Reshaping a helical minibinder against a RelE/ParE family toxin

The target, a bacterial type II toxin-antitoxin system toxin of the RelE/ParE family: MAYRVDISIPALADAEDAYFWVKHHSPTTAGDWYEGLLSAINSLENSPLRCPLAPENADVTLEVRQLLYGKRQQQYRVLFGIEYDDEAGEQIVRVYRIWHSARRKATAEDIKEGHVKQGP

The starting binder, 84 residues long: NKKREKKRKKRLKRIIKAAKRLAKAIKKFIKSVKKLIKSIKKALEEKDKKKNKRAQKKIGDLYRQVLHDGLEAYFQLDDLLTNL

Co-folded model of the target and the binder:
Amino acid sequence: MAYRVDISIPALADAEDAYFWVKHHSPTTAGDWYEGLLSAINSLENSPLRCPLAPENADVTLEVRQLLYGKRQQQYRVLFGIEYDDEAGEQIVRVYRIWHSARRKATAEDIKEGHVKQGP
Amino acid sequence: NKKREKKRKKRLKRIIKAAKRLAKAIKKFIKSVKKLIKSIKKALEEKDKKKNKRAQKKIGDLYRQVLHDGLEAYFQLDDLLTNL
């Protein structure tokens, strides 16, 4: 079963922060690093349930899963959930946040920012 | 001399790679902007309440896609400039 992957506005802002952090430390590899991040996120189109529940799941009412991307000091957590779009009749992987692995545990509020529909 | 030529070829490969990525990202961005404009026009013309609500939801989805594609294009341009 294929899922539509949707990246929330907070997660897009997280991705921008991550890109420039990586670029500051590794200027010539940031492009390749970002392409890998996109590939990892797009892989969630298939079998997103392979990703384990995130530690945050104990403290939030939403089912939150994590996908790890990167190695060592450049490892990031892609925090996502699976939602159902009633009108389109489809399952959606919604990426809530993209946080560095060393960062504190996300709160319910941090996850809700990525879950709430955002637009014009 | 051999070391200089190897470094130059490696740098050129990175530039070409970044340029190809940028071109691809620009195409995606333009495509998503066109979809968004079409969706906005459809929503402005739709008088049925239920269909209009669906059209507005589609605008939101396409808006996020435009932001994503635009951000990707920005990163690919930035990567290209870093390798120049």

The binder's second helix covers most of the site. It runs from the target's charged strand residues Arg4, Asp6 and Arg94, past Ile9 and Leu12, to a helical surface bearing Tyr19, Phe20, Lys23, Tyr34 and Leu38. The binder's first helix reaches the target's Asp32 and Glu35.

None of these binders has been made or assayed; all structures and binding effects are predictions. Each design modifies the best binder so far, called the working design, and is compared with it.

1. The first design puts tryptophan in place of Tyr63, histidine in place of Arg64, valine in place of Leu67 and isoleucine in place of Leu71. The calculation strongly disfavors it and finds no reliable binding position. The original second-helix residues supply a salt bridge from Arg64 to the target's Asp6 and nonpolar contact with its Ile9, Leu12 and Pro120. No single replacement can be blamed.

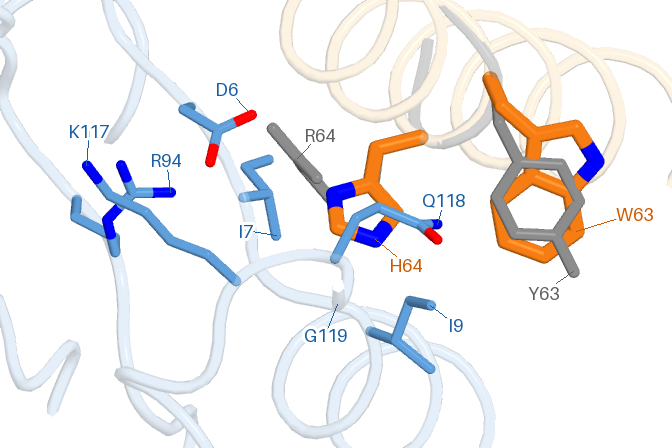
Histidine for Arg64 and tryptophan for Tyr63 near target Asp6, Ile9 and Arg94, with old side chains gray, new ones orange and target residues blue. Dashes in these pictures mark polar contacts in a single prediction; a bond that most other predictions lack is treated as absent in the text.

2. Serine in place of His68, on the second helix, is predicted to be highly beneficial. Histidine rests against the target's Ile7 and Leu12, whereas serine only grazes them, and the binder's Gln76 loses its hydrogen bond to target Glu35. A gain despite less contact suggests that the ring crowds this spot. This becomes the working design.

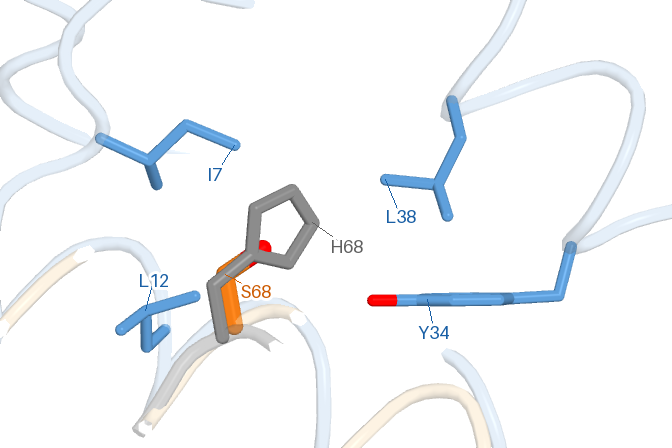
Serine for His68, with target Ile7, Leu12, Tyr34 and Leu38.

3. With arginine in place of Tyr63 and phenylalanine in place of Arg64, the binder underperforms badly in silico, and its placement is uncertain. Tyr63 only brushes the target's Ile9, so losing the charge pairing of Arg64 with target Asp6 is the likelier cause, though the pair does not separate the two effects.

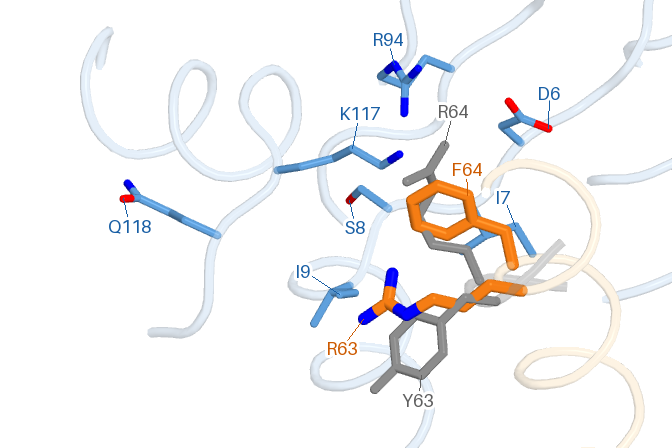
Phenylalanine for Arg64 and arginine for Tyr63, with target Asp6, Ile9 and Arg94.

4. Glutamine in place of Arg64, alone, is predicted to be severely deleterious. It keeps the contact with target Ile9 and removes a positive charge from beside target Arg94, but gives up the salt bridge to Asp6. That bridge appears to be worth more than the repulsion costs.

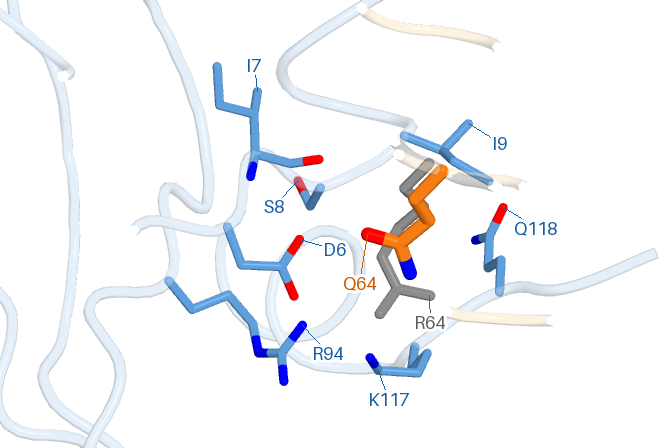
Glutamine for Arg64, with target Asp6, Ile9 and Arg94.

5. Valine in place of Glu72 is heavily disfavored by the calculation. Glutamate extends from the second helix to lie against the target's Tyr34 and Leu38, which the shorter valine hardly reaches. The binder's Lys17 and Arg21 also lose their salt bridges to target Asp32, while contacts appear near Asp6, Ile9 and Pro120, suggesting that the whole binder shifts.

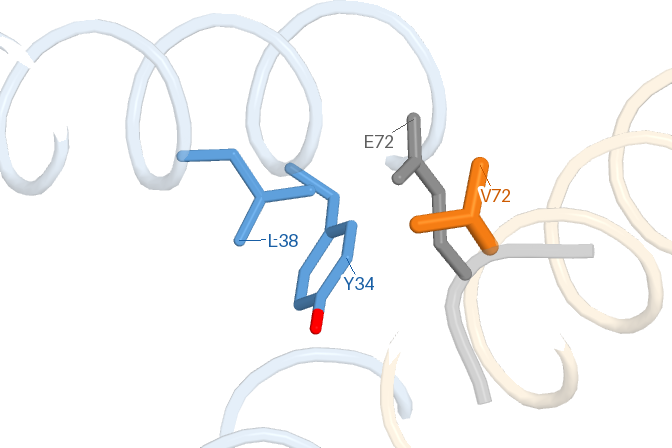
Valine for Glu72, with target Tyr34 and Leu38.

6. Histidine in place of Arg21, on the first helix, is predicted to be neutral. Arginine forms salt bridges with the target's Asp32 and Glu35, and histidine offers just a hydrogen bond to Glu35. These bridges seem dispensable, perhaps because water competes for them. The working design keeps arginine.

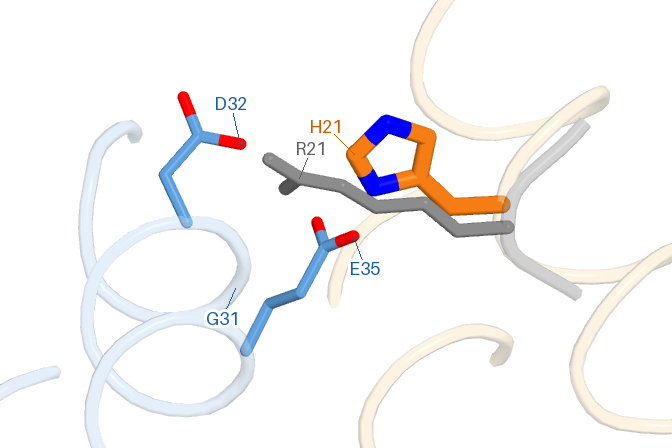
Histidine for Arg21, with target Gly31, Asp32 and Glu35.

7. Next come proline in place of Arg14, lysine in place of Leu67, methionine in place of Leu71 and glutamate in place of Thr82. The design underperforms by a wide margin in silico, with no dependable docking. Proline may distort the first helix, and lysine brings charge to the target's Ile9 and Leu12. The contact of Leu71 with target Leu12 and the hydrogen bond of Thr82 to target Lys23 are also at risk.

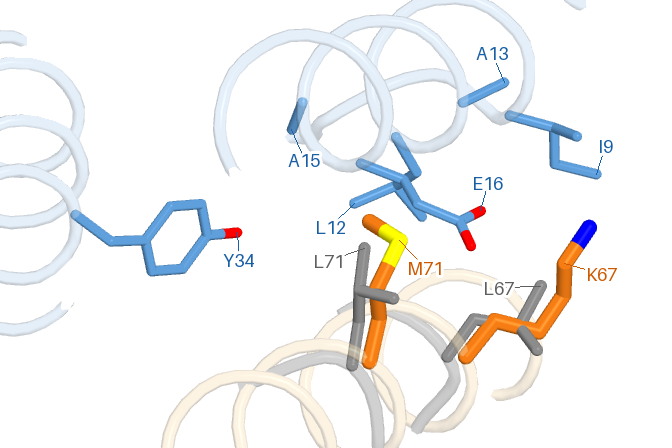
Methionine for Leu71 and lysine for Leu67, overlaid on the earlier pose, with target Ile9, Leu12 and Glu16.

8. Leucine in place of Glu72 is predicted to be highly deleterious, leaving the complex poorly defined. The target's Tyr34 and Leu38 might seem to invite a hydrophobic partner, yet both valine and leucine fare badly. The site may need glutamate's slender stem or its polar tip.

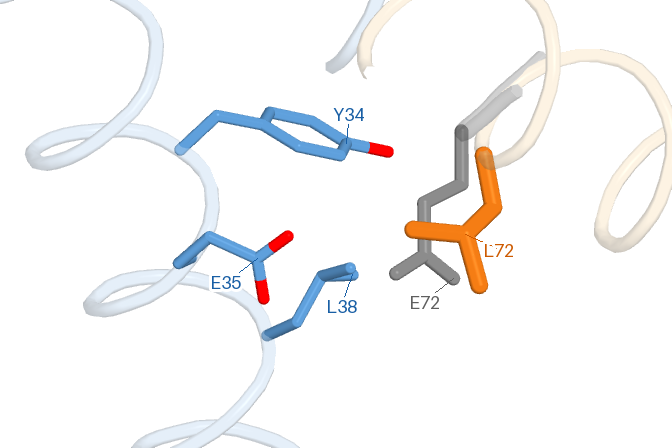
Leucine for Glu72, with target Tyr34, Glu35 and Leu38.

9. The calculation strongly disfavors methionine in place of Ser68 and cannot place the binder with confidence. Serine sits lightly beside the target's Ile7 and Leu12. Since histidine and methionine both do much worse, limited room is a likely explanation.

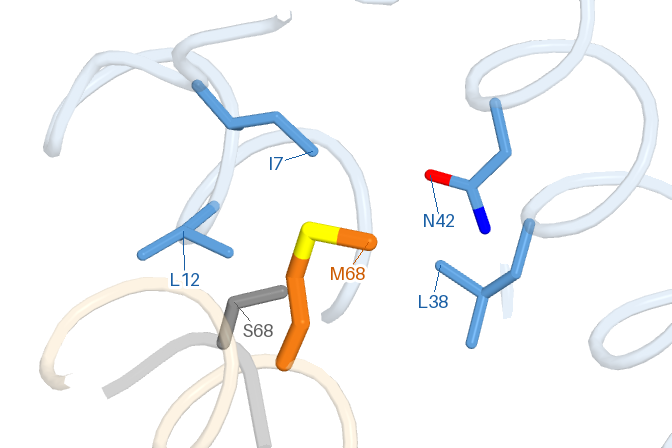
Methionine for Ser68, with target Ile7, Leu12 and Leu38.

10. Isoleucine in place of Arg14, glutamine in place of both Lys57 and Arg64, and tyrosine in place of Leu67 together underperform severely in silico. Ile14 makes no lasting contact, and Tyr67 still meets the target's Ile9 and Leu12. However, position 57 loses its salt bridge to target Asp85, Gln64 only hydrogen-bonds to target Asp6, and the binder's Glu72 leaves target Tyr34. Glutamine at 64 is costly even alone, so the others are hard to judge.

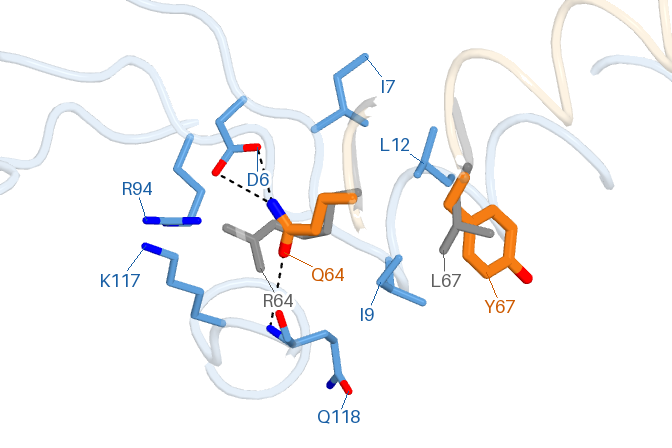
Glutamine for Arg64 and tyrosine for Leu67, with target Asp6, Ile9, Leu12 and Arg94.

11. This design has methionine in place of Arg14, glutamate in place of both Leu67 and Asn83, and threonine in place of Asp79. It is predicted to be very deleterious, with no trustworthy binding geometry. Arg14 and Asn83 merely skim the target's Thr28, and Asp79 lies against its Gly31. A charge facing target Ile9 and Leu12 is a plausible culprit, though it is not tested alone.

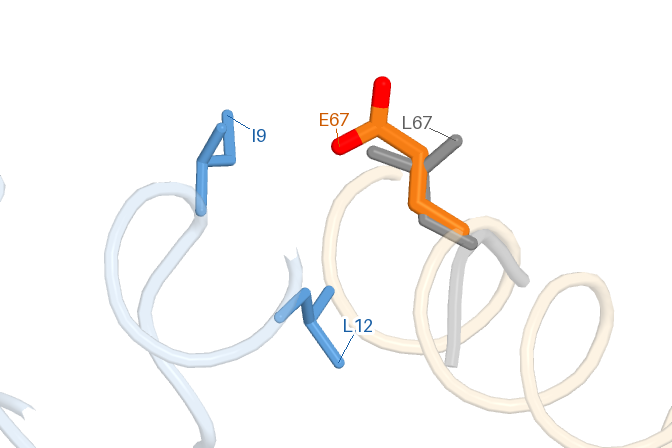
Glutamate for Leu67, overlaid on the earlier pose, with target Ile9 and Leu12.

12. Arginine in place of Lys17, asparagine in place of Arg64, and glutamate in place of both Asp78 and Asp79 are sharply disfavored by the calculation, which yields no convincing complex. Asparagine cannot keep the salt bridge to target Asp6. The other replacements preserve charge, but extra length could upset the fit of Asp78 against the target's Tyr19 and Lys23.

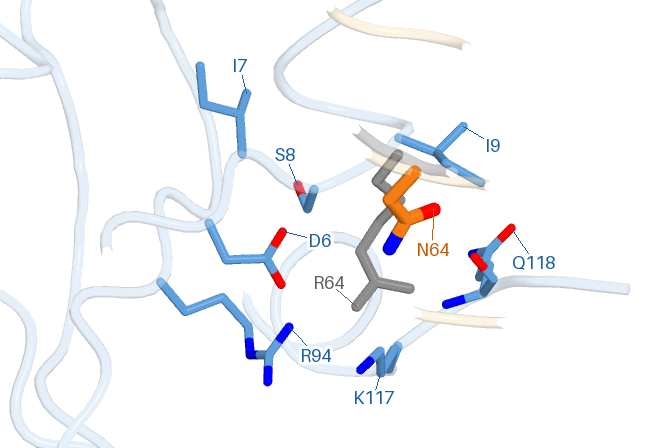
Asparagine for Arg64, with target Asp6, Ile9 and Arg94.

13. With aspartate in place of Phe75 and methionine in place of Asp79, the design greatly underperforms in silico and has no well-defined position. Phe75 nestles among the target's Glu16, Tyr19, Phe20 and Tyr34, where burying an acid should be expensive. Methionine may also be too bulky beside target Gly31.

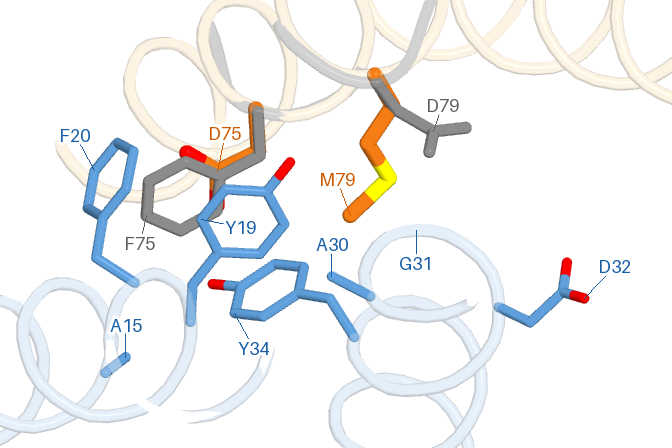
Aspartate for Phe75 and methionine for Asp79, overlaid on the earlier pose, with target Tyr19, Phe20, Gly31 and Tyr34.

14. Lysine in place of Glu45, on the first helix, is predicted to be beneficial. Neither side chain makes lasting contact with the target, and the only gain is closer packing of the binder's Arg64 against target Asp6. The contacts do not really explain the result. Lys45 joins the working design.

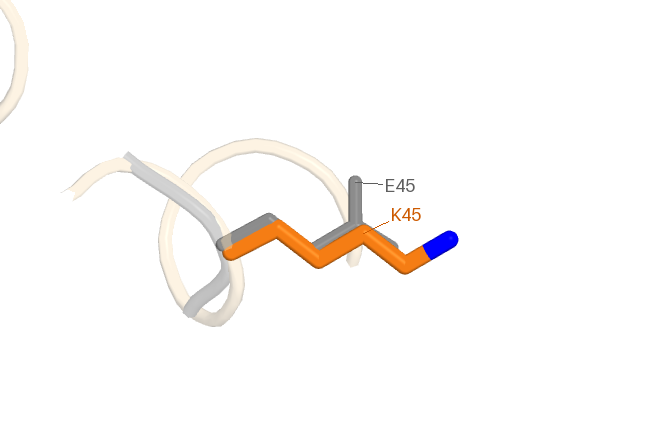
Lysine for Glu45, with no target residue near enough to draw.

15. Alanine in place of Gly60, leucine in place of Asp61, glutamate in place of Leu71 and tyrosine in place of Thr82 are predicted to be strongly deleterious together. The binder's location becomes uncertain. The set removes a salt bridge to target Arg4, brings an acid to target Leu12, and puts a large ring where threonine fits against target Lys23 and Pro27. The individual costs are unknown.

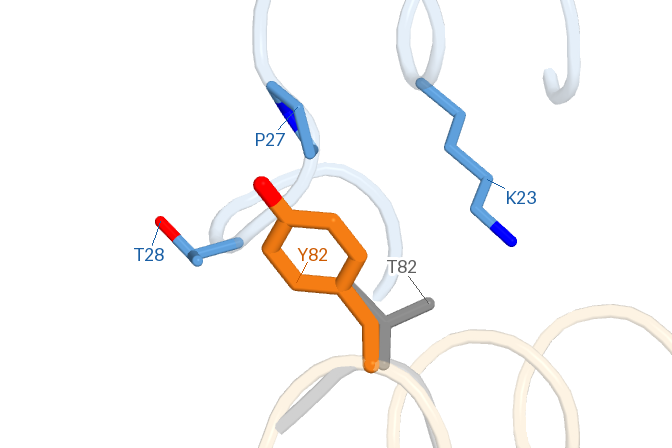
Tyrosine for Thr82, overlaid on the earlier pose, with target Lys23, Pro27 and Thr28.

16. With histidine in place of Lys17 and phenylalanine in place of Asp61, the binder outperforms the working design in silico. His17 abandons the salt bridge to target Asp32. Asp61 pairs with target Arg4 but sits near the like-charged Asp6, whereas Phe61 lies against both, which may add packing while relieving repulsion. The binder's Lys24 also gains a bridge to target Glu35. Credit cannot be divided, and both replacements are carried forward.

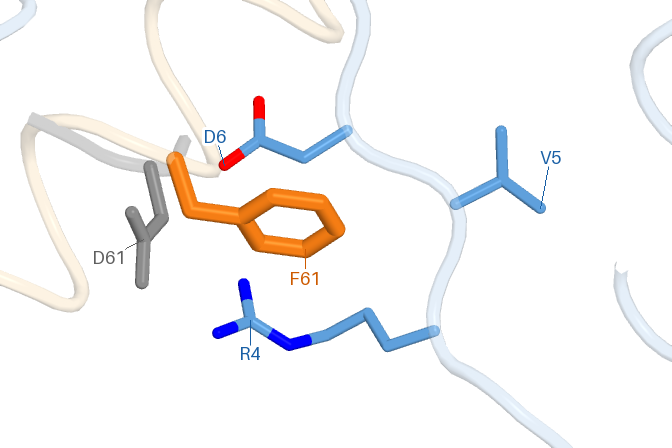
Phenylalanine for Asp61, with target Arg4, Val5 and Asp6.

17. Four second-helix replacements follow: glutamate in place of Lys58, glutamine in place of Leu62, isoleucine in place of Phe75 and tyrosine in place of Gln76. The calculation favors the combination. Previously idle, position 58 now forms a salt bridge with target Arg4, which Gln62 grazes. Ile75 retains the target's Tyr19 and Tyr34 but releases Glu16 and Phe20, and Tyr76 rests against target Glu35 instead of Gly31. The binder's Arg21 takes over the Glu35 bridge from Lys24. The new pairing with Arg4 may help, but it is not isolated. All four enter the working design.

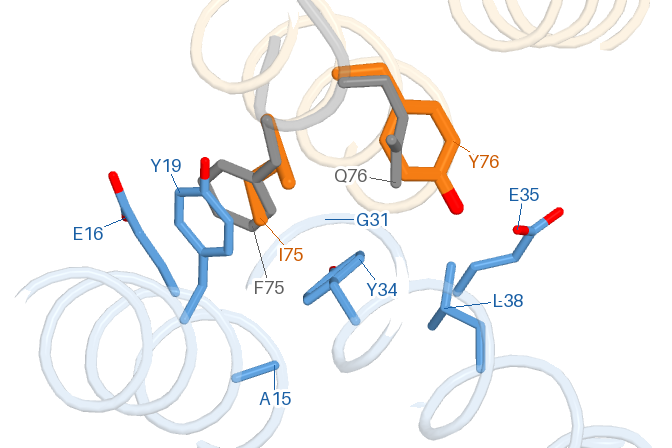
Isoleucine for Phe75 and tyrosine for Gln76, with target Tyr19, Gly31, Tyr34 and Glu35.

18. Asparagine in place of Lys57 with tryptophan in place of Arg64 is predicted to be deleterious. The salt bridge from Lys57, now to target Glu87, becomes a hydrogen bond, although the binder's Lys53 supplies a substitute bridge. Trp64 leans on target Ile9 but cannot pair with Asp6, a loss that probably contributes.

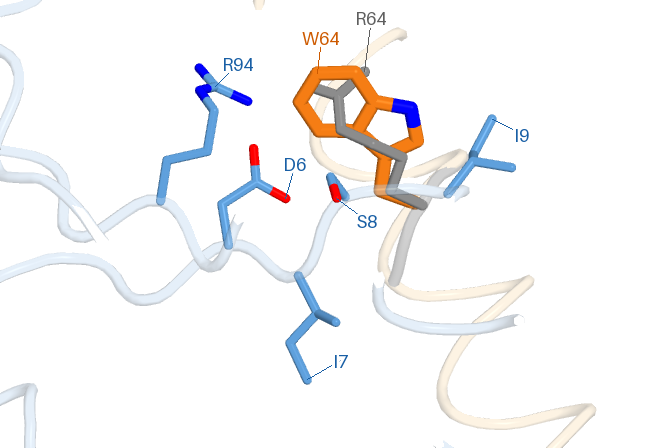
Tryptophan for Arg64, with target Asp6, Ile9 and Arg94.

19. Leucine in place of Ile75 is neutral in the calculation. It keeps the target's Tyr19 and Tyr34, regains Phe20 and adds a backbone hydrogen bond to Tyr19, without a clear advantage. The pocket seems to accept more than one hydrophobic shape, and isoleucine stays.

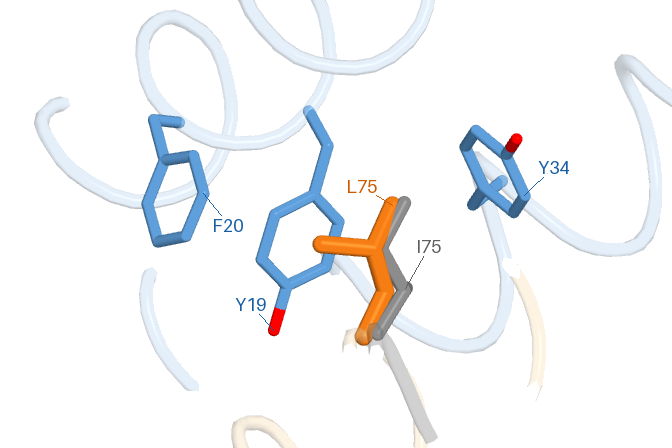
Leucine for Ile75, with target Tyr19, Phe20 and Tyr34.

The best binder overall is design 17, which far outperforms the start in silico and has a confidently modelled interface. It carries His17, Lys45, Glu58, Phe61, Gln62, Ser68, Ile75 and Tyr76.

Its sequence: NKKREKKRKKRLKRIIHAAKRLAKAIKKFIKSVKKLIKSIKKALKEKDKKKNKRAQKEIGFQYRQVLSDGLEAYIYLDDLLTNL

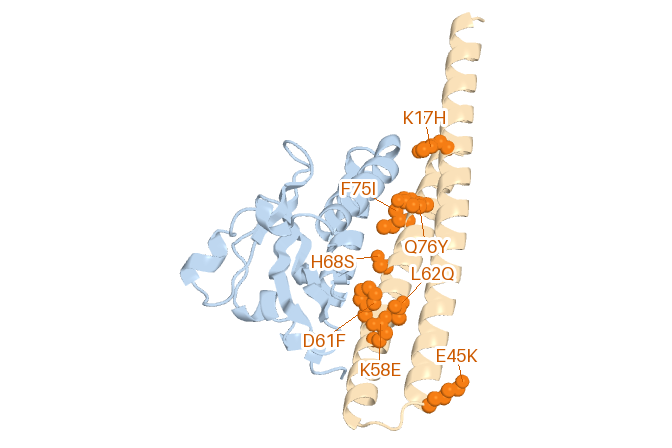
The final complex, with the target pale blue, the binder pale orange and the side chains that differ from the start as orange spheres.

Against this target, the predictions favor an interface carried by the binder's second helix. The clearest preferences, each supported by single replacements, are arginine at 64 to pair with target Asp6, a small residue such as serine at 68 beside target Leu12, and glutamate at 72 against target Tyr34 and Leu38. Position 75 takes isoleucine or leucine equally well between target Tyr19 and Tyr34.

Evidence from combined replacements is less certain. It supports leucines at 67 and 71 over the target's Ile9 and Leu12, Phe61 and Glu58 at target Arg4, Tyr76 at target Glu35, and retaining Asp78 and Thr82 around target Lys23. The first helix's salt bridges to target Asp32 appear less important. The predictions argue against bulk at 68, valine or leucine at 72 and loss of the positive charge at 64, and more tentatively against charged side chains at 67, 71 and 75.